The target is a YjgF-like protein.

Target sequence: MKKYHSTTSPFEQRIGYYRAVRHGQQIFVSGTTAVDPTSPPSAPKILFPGDARQQAQVALTECIKAVQALGGKGAESIVRVRMFVARNDICGDVGEGFRQVLGKQNGEEFGAAATMIVVHDGFIDRDMLVEIEVDAIV

Starting minibinder sequence: GKPLDFLLFNVKDKETGFTATIILKSYQDKKGKWVYRVNVFLVKGKETKKVYSKSSFDDKEILAKYESLKKAAKKGSKLIKKLAKKAGFN

Predicted complex (target, then binder):
Amino acid sequence: MKKYHSTTSPFEQRIGYYRAVRHGQQIFVSGTTAVDPTSPPSAPKILFPGDARQQAQVALTECIKAVQALGGKGAESIVRVRMFVARNDICGDVGEGFRQVLGKQNGEEFGAAATMIVVHDGFIDRDMLVEIEVDAIV
Amino acid sequence: GKPLDFLLFNVKDKETGFTATIILKSYQDKKGKWVYRVNVFLVKGKETKKVYSKSSFDDKEILAKYESLKKAAKKGSKLIKKLAKKAGFN
């Protein structure tokens, strides 16, 4: 049986998707951007315009929270990260955000399989620099 | 042990130009035991350094340290200046 997690993101209701879906031990988190949760649904605002590192941090944090909301162990449960980036010249900044949030450190066995791809023409809002989806196993 | 909520706090310090990123995470070690860690990163331009890291098997200790660091970083530049100097990031 599928379990669902929703947030207040205006696009979830408008388009008809959930922040994350769990089936059995697998959790799938929808593509997530650094949308300001306090912005009105009619005029969503993007946090940290021009700052791909902080946008990656926000998106990853929201993905981690969604995993936890569906009974995962947070970052520990994440096995796959896909990062879609608006331009080549900001990939380093996205990578640093990823390193700070989910990167292995101090010889620890911690991390996820990761993909980073630059998308042509960017995203639905020109201030969106990165979109991130994750898969988790509990 | 159990996982803690993932916590992240960012602040831009106008006096120094650094952005401080404070992160609390939890993960399991090779024996399945929960480790709790707080990291502080300082960022200026394209340069980033991890300027503080503490780990423990005690979740309350690490959560208290996260809150203490967050509180100090919100009060002004003193913590950021101290950590930058210690890391050679002046």

All structures here, and all verdicts on whether binding rises, falls or holds, are computed rather than measured.

## Variant 1

Binder Gln28 hydrogen-bonds to target Lys73 and, through its backbone, to target Glu76. What does changing glutamine 28 to methionine do to the predicted strength of the complex?

Result: Nothing notable, so the starting design remains the running best. Met28 only grazes both residues, suggesting that those bonds add little.

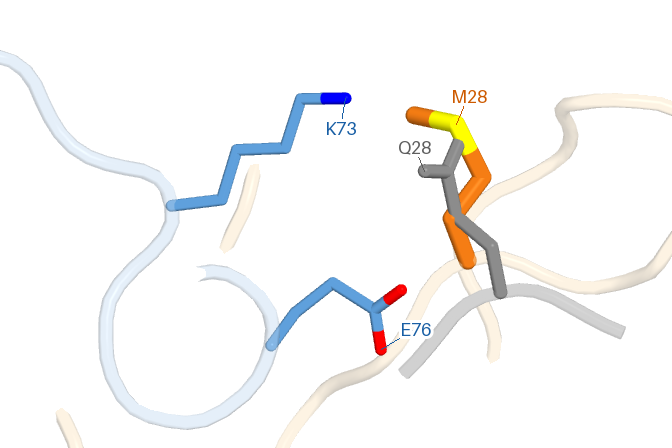
Glutamine 28 (gray) to methionine (orange), with target Lys73 and Glu76 in blue. Here and below, any dashes link polar atoms that lie close in one sampled model; the text follows the consensus of the predictions, so the two can differ.

## Variant 2

Binder Asp5, in a loop, brushes target Gln68. Will changing aspartate 5 to glutamate let the modelled binder engage the target more strongly?

Result: No, about as strongly, and the running best stands. Glu5 keeps the same charge and the same marginal contact. Elsewhere, binder Thr48 gains a hydrogen bond to target Glu96, without evident benefit.

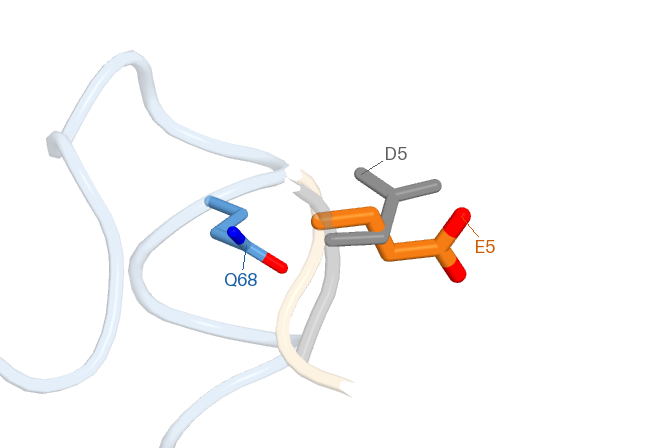
Aspartate 5 to glutamate, beside target Gln68.

## Variant 3

Binder Asn10, on the first strand, hydrogen-bonds to target Gln54 and Gln57, while binder Asp5 grazes target Gln68. Would a variant combining aspartate 5 to glutamate with asparagine 10 to arginine improve predicted binding?

Result: No, a large setback, and neither is kept. The binder cannot be placed reliably. Since Glu5 alone is tolerated, Arg10 is the likely cause, perhaps being too long for this polar site and repelled by target Arg53.

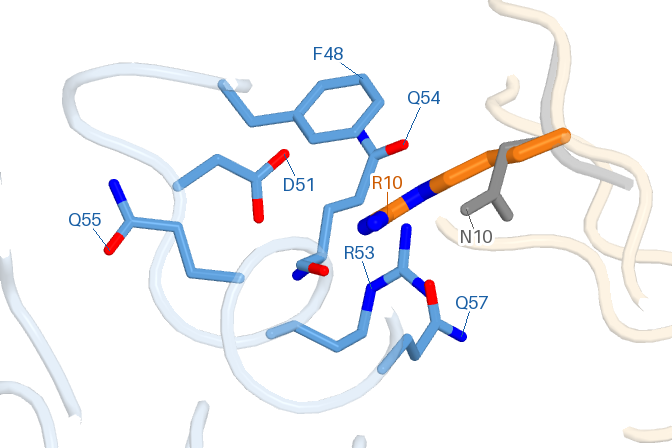
Asparagine 10 to arginine, overlaid on the earlier pose near target Arg53, Gln54 and Gln57.

## Variant 4

On the second strand, binder Lys25 forms a salt bridge with target Glu108 and rests against target Phe110. What does changing lysine 25 to arginine do to the complex's predicted strength?

Result: Strengthens it, giving a new running best. Arg25 keeps both contacts and adds hydrogen bonds to the target backbone at Val101 and Gly103. Its guanidinium group can serve several acceptors at once, which probably outweighs a lost backbone bond from binder Leu4 to target Gln68.

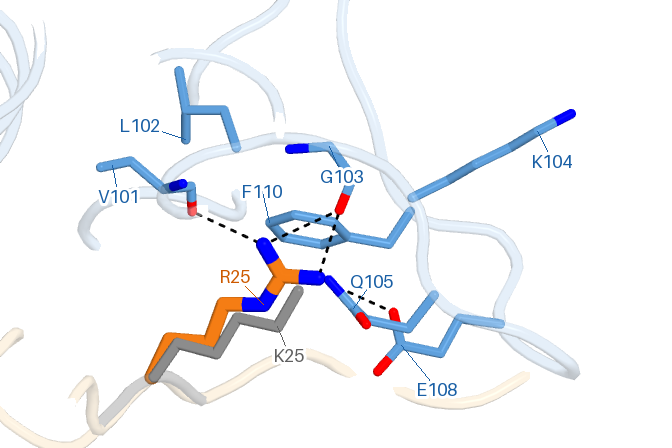
Lysine 25 to arginine, with target Val101, Gly103, Glu108 and Phe110.

## Variant 5

Binder Leu8 and Phe41 lie against target Gln57 and Gln100, respectively. Will changing leucine 8 to valine and phenylalanine 41 to leucine make the modelled binder engage more strongly?

Result: No, far less strongly, and both are dropped. No dependable binding arrangement emerges. Smaller side chains may leave gaps against the target's helices, but the two effects cannot be separated.

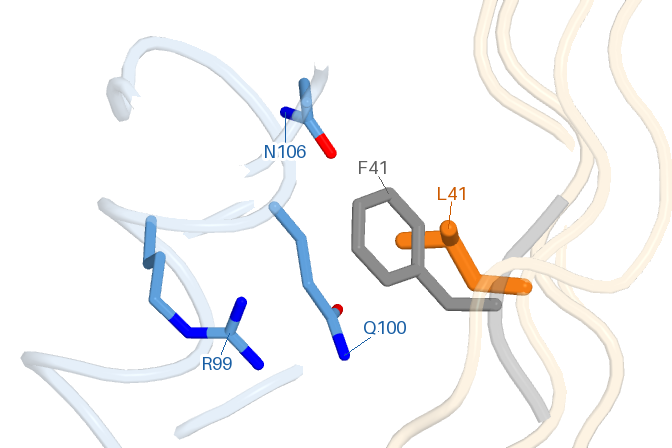
Phenylalanine 41 to leucine, near target Arg99, Gln100 and Asn106.

## Variant 6

Binder Tyr27, on the second strand, sits against target Glu108 and Phe110. Would swapping the running best for the tyrosine 27 to phenylalanine variant improve predicted binding?

Result: No, a setback, so tyrosine stays. Phe27 still meets Phe110 but leaves Glu108, and binder Arg25 loses its bond to target Gly103, although binder Leu4 regains its bond to target Gln68. The hydroxyl probably helps hold this acidic target loop.

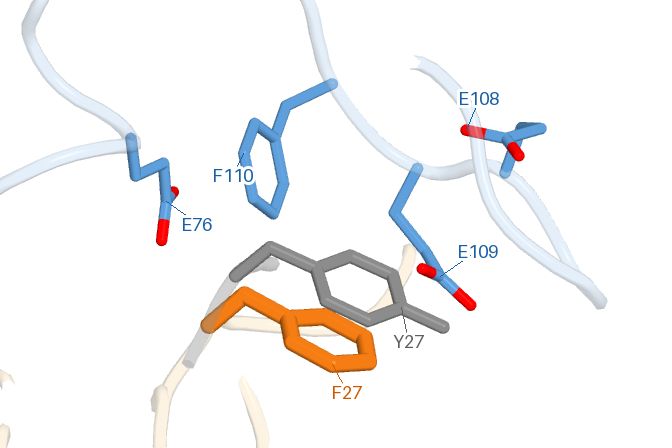
Tyrosine 27 to phenylalanine, with target Glu108 and Phe110.

## Variant 7

Binder Lys50, on the fourth strand, hydrogen-bonds to target Gln105. What does changing lysine 50 to tyrosine do to the computed strength of the complex?

Result: Nothing notable, and the running best is unchanged. Tyr50 lies against target Gln105 and Asn106 and hydrogen-bonds to the latter, apparently an even trade.

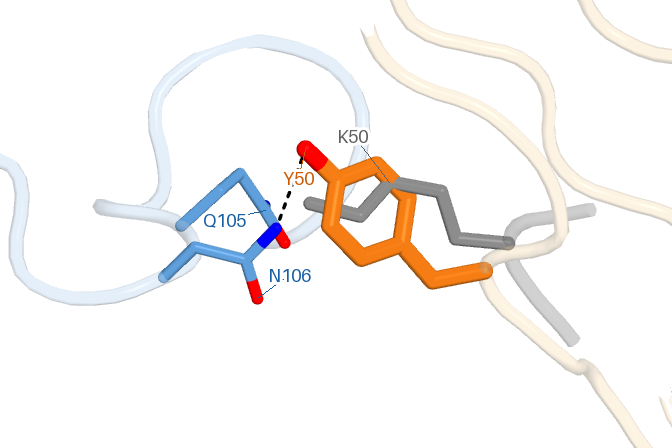
Lysine 50 to tyrosine, beside target Gln105 and Asn106.

## Variant 8

Binder Phe6, on the first strand, presses against target Thr61, Ile64 and Val101. Will changing phenylalanine 6 to alanine let the modelled binder engage more strongly?

Result: Yes, more strongly, and Ala6 is carried forward. It touches target Ile64 and Lys65. Binder Gln28 gains a backbone hydrogen bond to target Glu76, while binder Ile23 loses contact with target Gln100 and binder Arg25 loses its bond to target Val101. These contacts do not clearly explain the gain; the bulky ring may hinder seating against the helices.

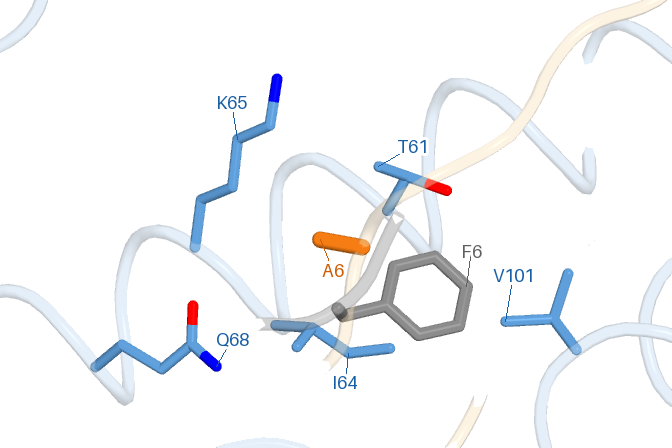
Phenylalanine 6 to alanine, with target Thr61, Ile64, Lys65 and Val101.

## Variant 9

Binder Arg25 now bonds to the target backbone at Arg99 and Gly103, pairs with target Glu108 and leans on target Phe110. Would adopting the arginine 25 to tyrosine variant improve predicted binding?

Result: No, a severe setback, so arginine stays. The binder's position becomes uncertain, probably because a neutral, rigid ring can supply neither the salt bridge nor the spread of hydrogen bonds.

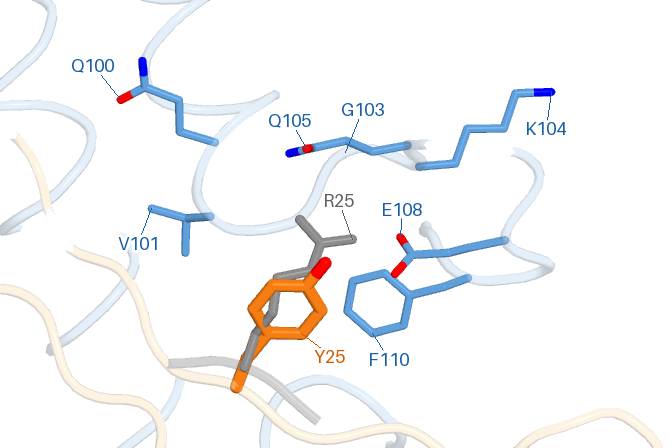
Arginine 25 to tyrosine, overlaid on the earlier pose near target Gly103, Glu108 and Phe110.

## Variant 10

Binder Thr21, on the second strand, hydrogen-bonds to target Arg53. What does changing threonine 21 to alanine do to the complex's predicted strength?

Result: Strengthens it, and this becomes the running best. Ala21 only skims target Arg53, Gln57 and Gln100. Binder Asn10 switches a hydrogen bond from target Gln54 to Arg53, and binder Arg25 and Lys46 gain bonds to the target backbone at Val101 and Asp89, respectively. Binder Ile23 loses contact with Val101. The smaller residue may let its neighbours settle into better bonding positions.

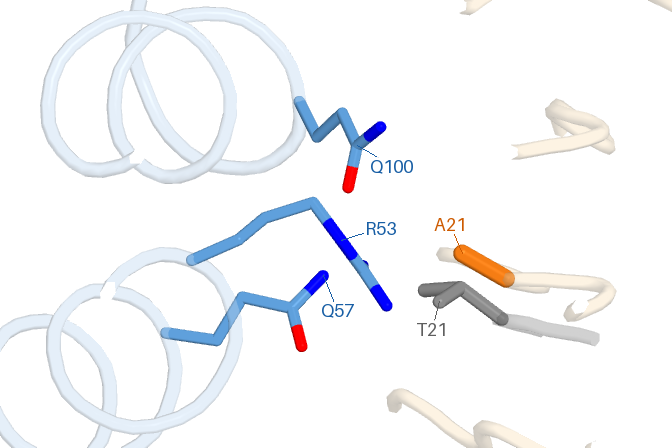
Threonine 21 to alanine, among target Arg53, Gln57 and Gln100.

## Variant 11

Binder Asp5 now hydrogen-bonds to the backbone of target Ala75. Will changing aspartate 5 to tryptophan let the modelled binder engage more strongly?

Result: No, much less strongly, and the replacement is discarded. Trp5 contacts target Ile64, Ala75 and Phe110, and binder Leu8 reaches target Thr61, but the bond to Ala75 is gone. Added hydrophobic contact seems a poor substitute for that polar anchor.

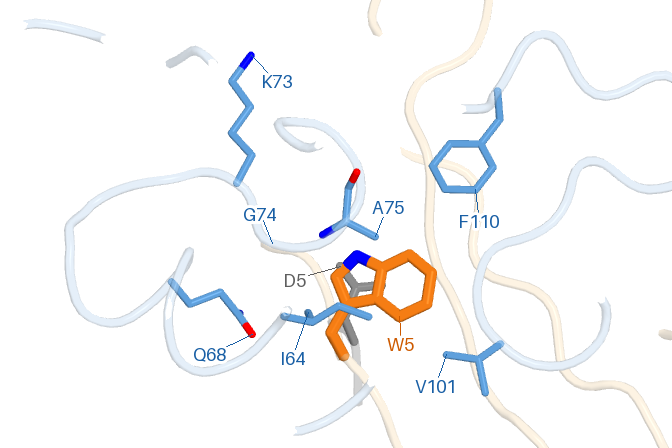
Aspartate 5 to tryptophan, with target Ile64, Ala75 and Phe110.

## Variant 12

Binder Leu8 rests on target Gln57, and binder Thr48, on the fourth strand, on target Glu96. Would a variant with leucine 8 to isoleucine and threonine 48 to serine improve on the running best?

Result: Yes, a predicted improvement, and both are kept. Ile8 still touches Gln57, while Ser48 stays against Glu96 and hydrogen-bonds to it and to target Gln100. Binder Asp5 and Ala6 gain contact with target Ile64 and Thr61, respectively. New bonds or a better fit could be responsible, but neither replacement is tested alone.

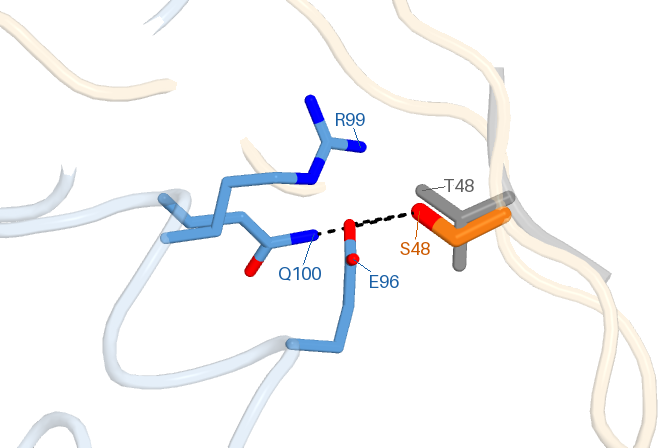
Threonine 48 to serine, near target Glu96, Arg99 and Gln100.

## Variant 13

Binder Tyr27 now hydrogen-bonds to target Glu108 while lying against it and target Phe110. What does changing tyrosine 27 to methionine do to the computed strength of the complex?

Result: Weakens it, so the running best stands. Met27 retains only Phe110, and contacts near the binder's N-terminus shift, with Asp5 releasing target Ile64 and Ala75. Like phenylalanine, methionine offers Glu108 no hydroxyl, a plausible reason for both losses.

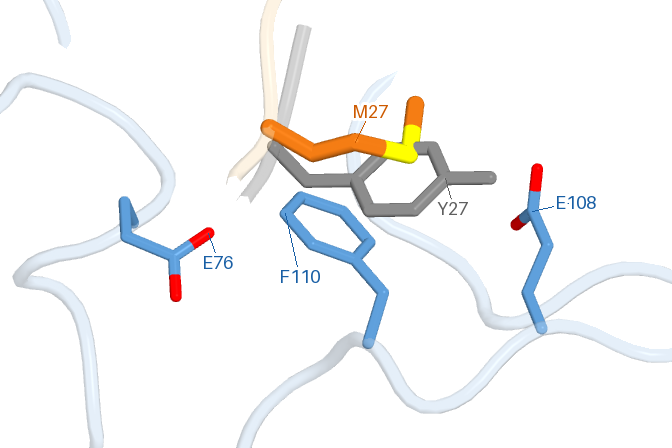
Tyrosine 27 to methionine, with target Glu76, Glu108 and Phe110.

## Variant 14

Binder Asp5 touches target Ile64 and bonds to the backbone of target Ala75. Will changing aspartate 5 to tyrosine make the modelled binder engage more strongly?

Result: No, far less strongly, and aspartate stays. Tyr5 finds no lasting contact. Binder Pro3 and Ala6 part from target Lys73 and Thr61, while binder Leu4 settles against target Gln68 and Lys73. Given that glutamate was tolerated earlier, this site seems to prefer an acidic group to a bulky ring.

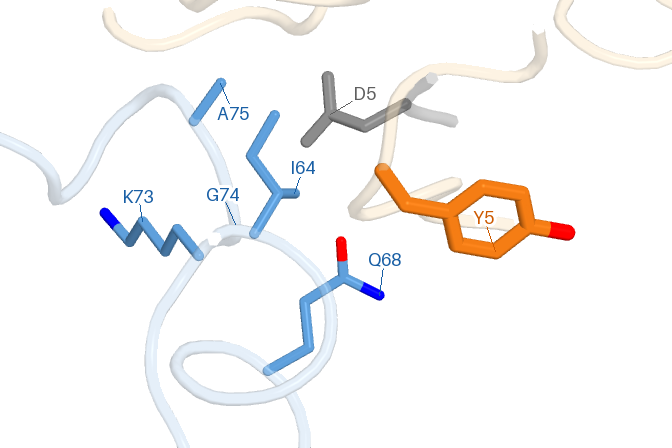
Aspartate 5 to tyrosine, near target Ile64, Gln68, Lys73 and Ala75.

## Variant 15

Binder Ala21 lightly touches target Arg53, Gln57 and Gln100, and binder Lys30, in a loop, forms a salt bridge with target Glu109. Would adopting alanine 21 to phenylalanine together with lysine 30 to arginine improve predicted binding?

Result: No, a large setback, and neither is carried forward. The complex cannot be modelled with confidence. Crowding by Phe21 is plausible, since Arg30 preserves the charge, but this variant isolates neither replacement.

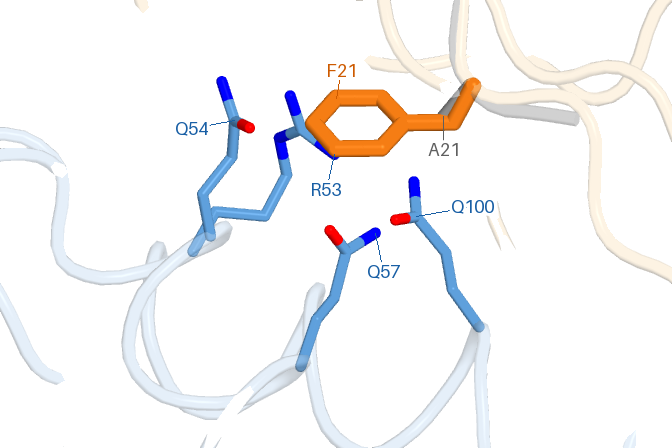
Alanine 21 to phenylalanine, overlaid on the earlier pose near target Arg53, Gln57 and Gln100.

## Variant 16

Binder Lys30 pairs with the opposite charge of target Glu109. What does changing lysine 30 to asparagine do to the complex's predicted strength?

Result: Nothing notable, and lysine is retained. Asn30 scarcely reaches Glu109, so this salt bridge appears dispensable.

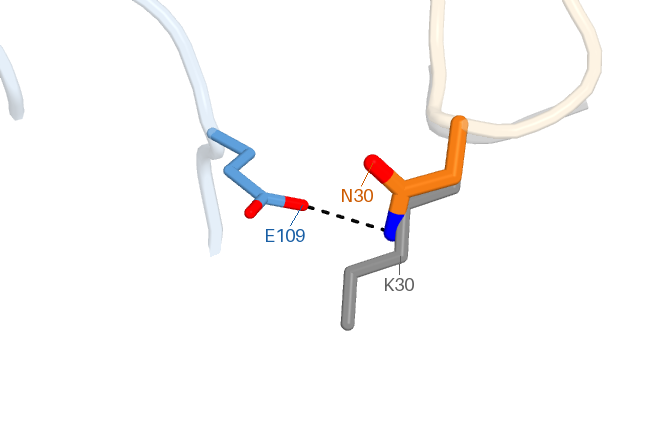
Lysine 30 to asparagine, beside target Glu109.

## The overall best

Variant 12 is the overall best, combining phenylalanine 6 to alanine, leucine 8 to isoleucine, threonine 21 to alanine, lysine 25 to arginine and threonine 48 to serine. Its predicted binding is far better than the starting design's, and its interface is modelled with confidence.

Final sequence: GKPLDALIFNVKDKETGFTAAIILRSYQDKKGKWVYRVNVFLVKGKESKKVYSKSSFDDKEILAKYESLKKAAKKGSKLIKKLAKKAGFN

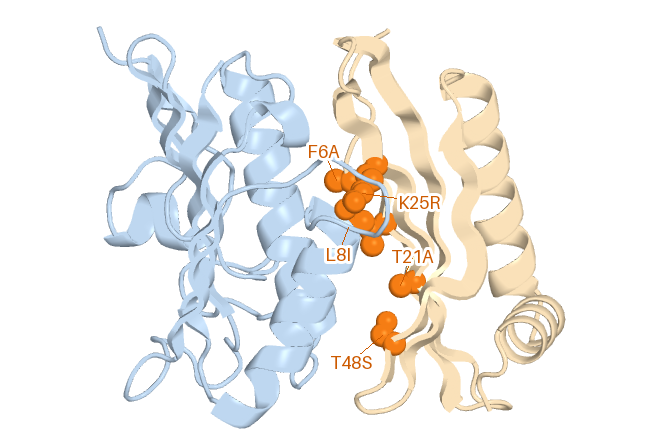
The final complex, with the target pale blue, the binder pale orange and the side chains that differ from the start as orange spheres.

## What this target wants

The predictions favor three polar anchors on the binder. Arg25 pairs with target Glu108 and bonds to the target backbone at Arg99, Val101 and Gly103. Tyr27 offers target Phe110 a ring and Glu108 a hydroxyl. Asp5 bonds to the backbone of target Ala75.

Facing the target's helices, they favor small side chains at binder positions 6 and 21, a compact amide in Asn10, and Ile8 together with Ser48. Binder positions 28, 30 and 50 tolerate the single replacements tried.

They disfavor aromatic rings at binder positions 5 and 25, loss of the hydroxyl at 27 and, probably, arginine at 10. Val8 with Leu41, and Phe21 with Arg30, also fare badly as pairs. Overall, well-placed hydrogen bonds and room to settle appear to help predicted binding more than added bulk.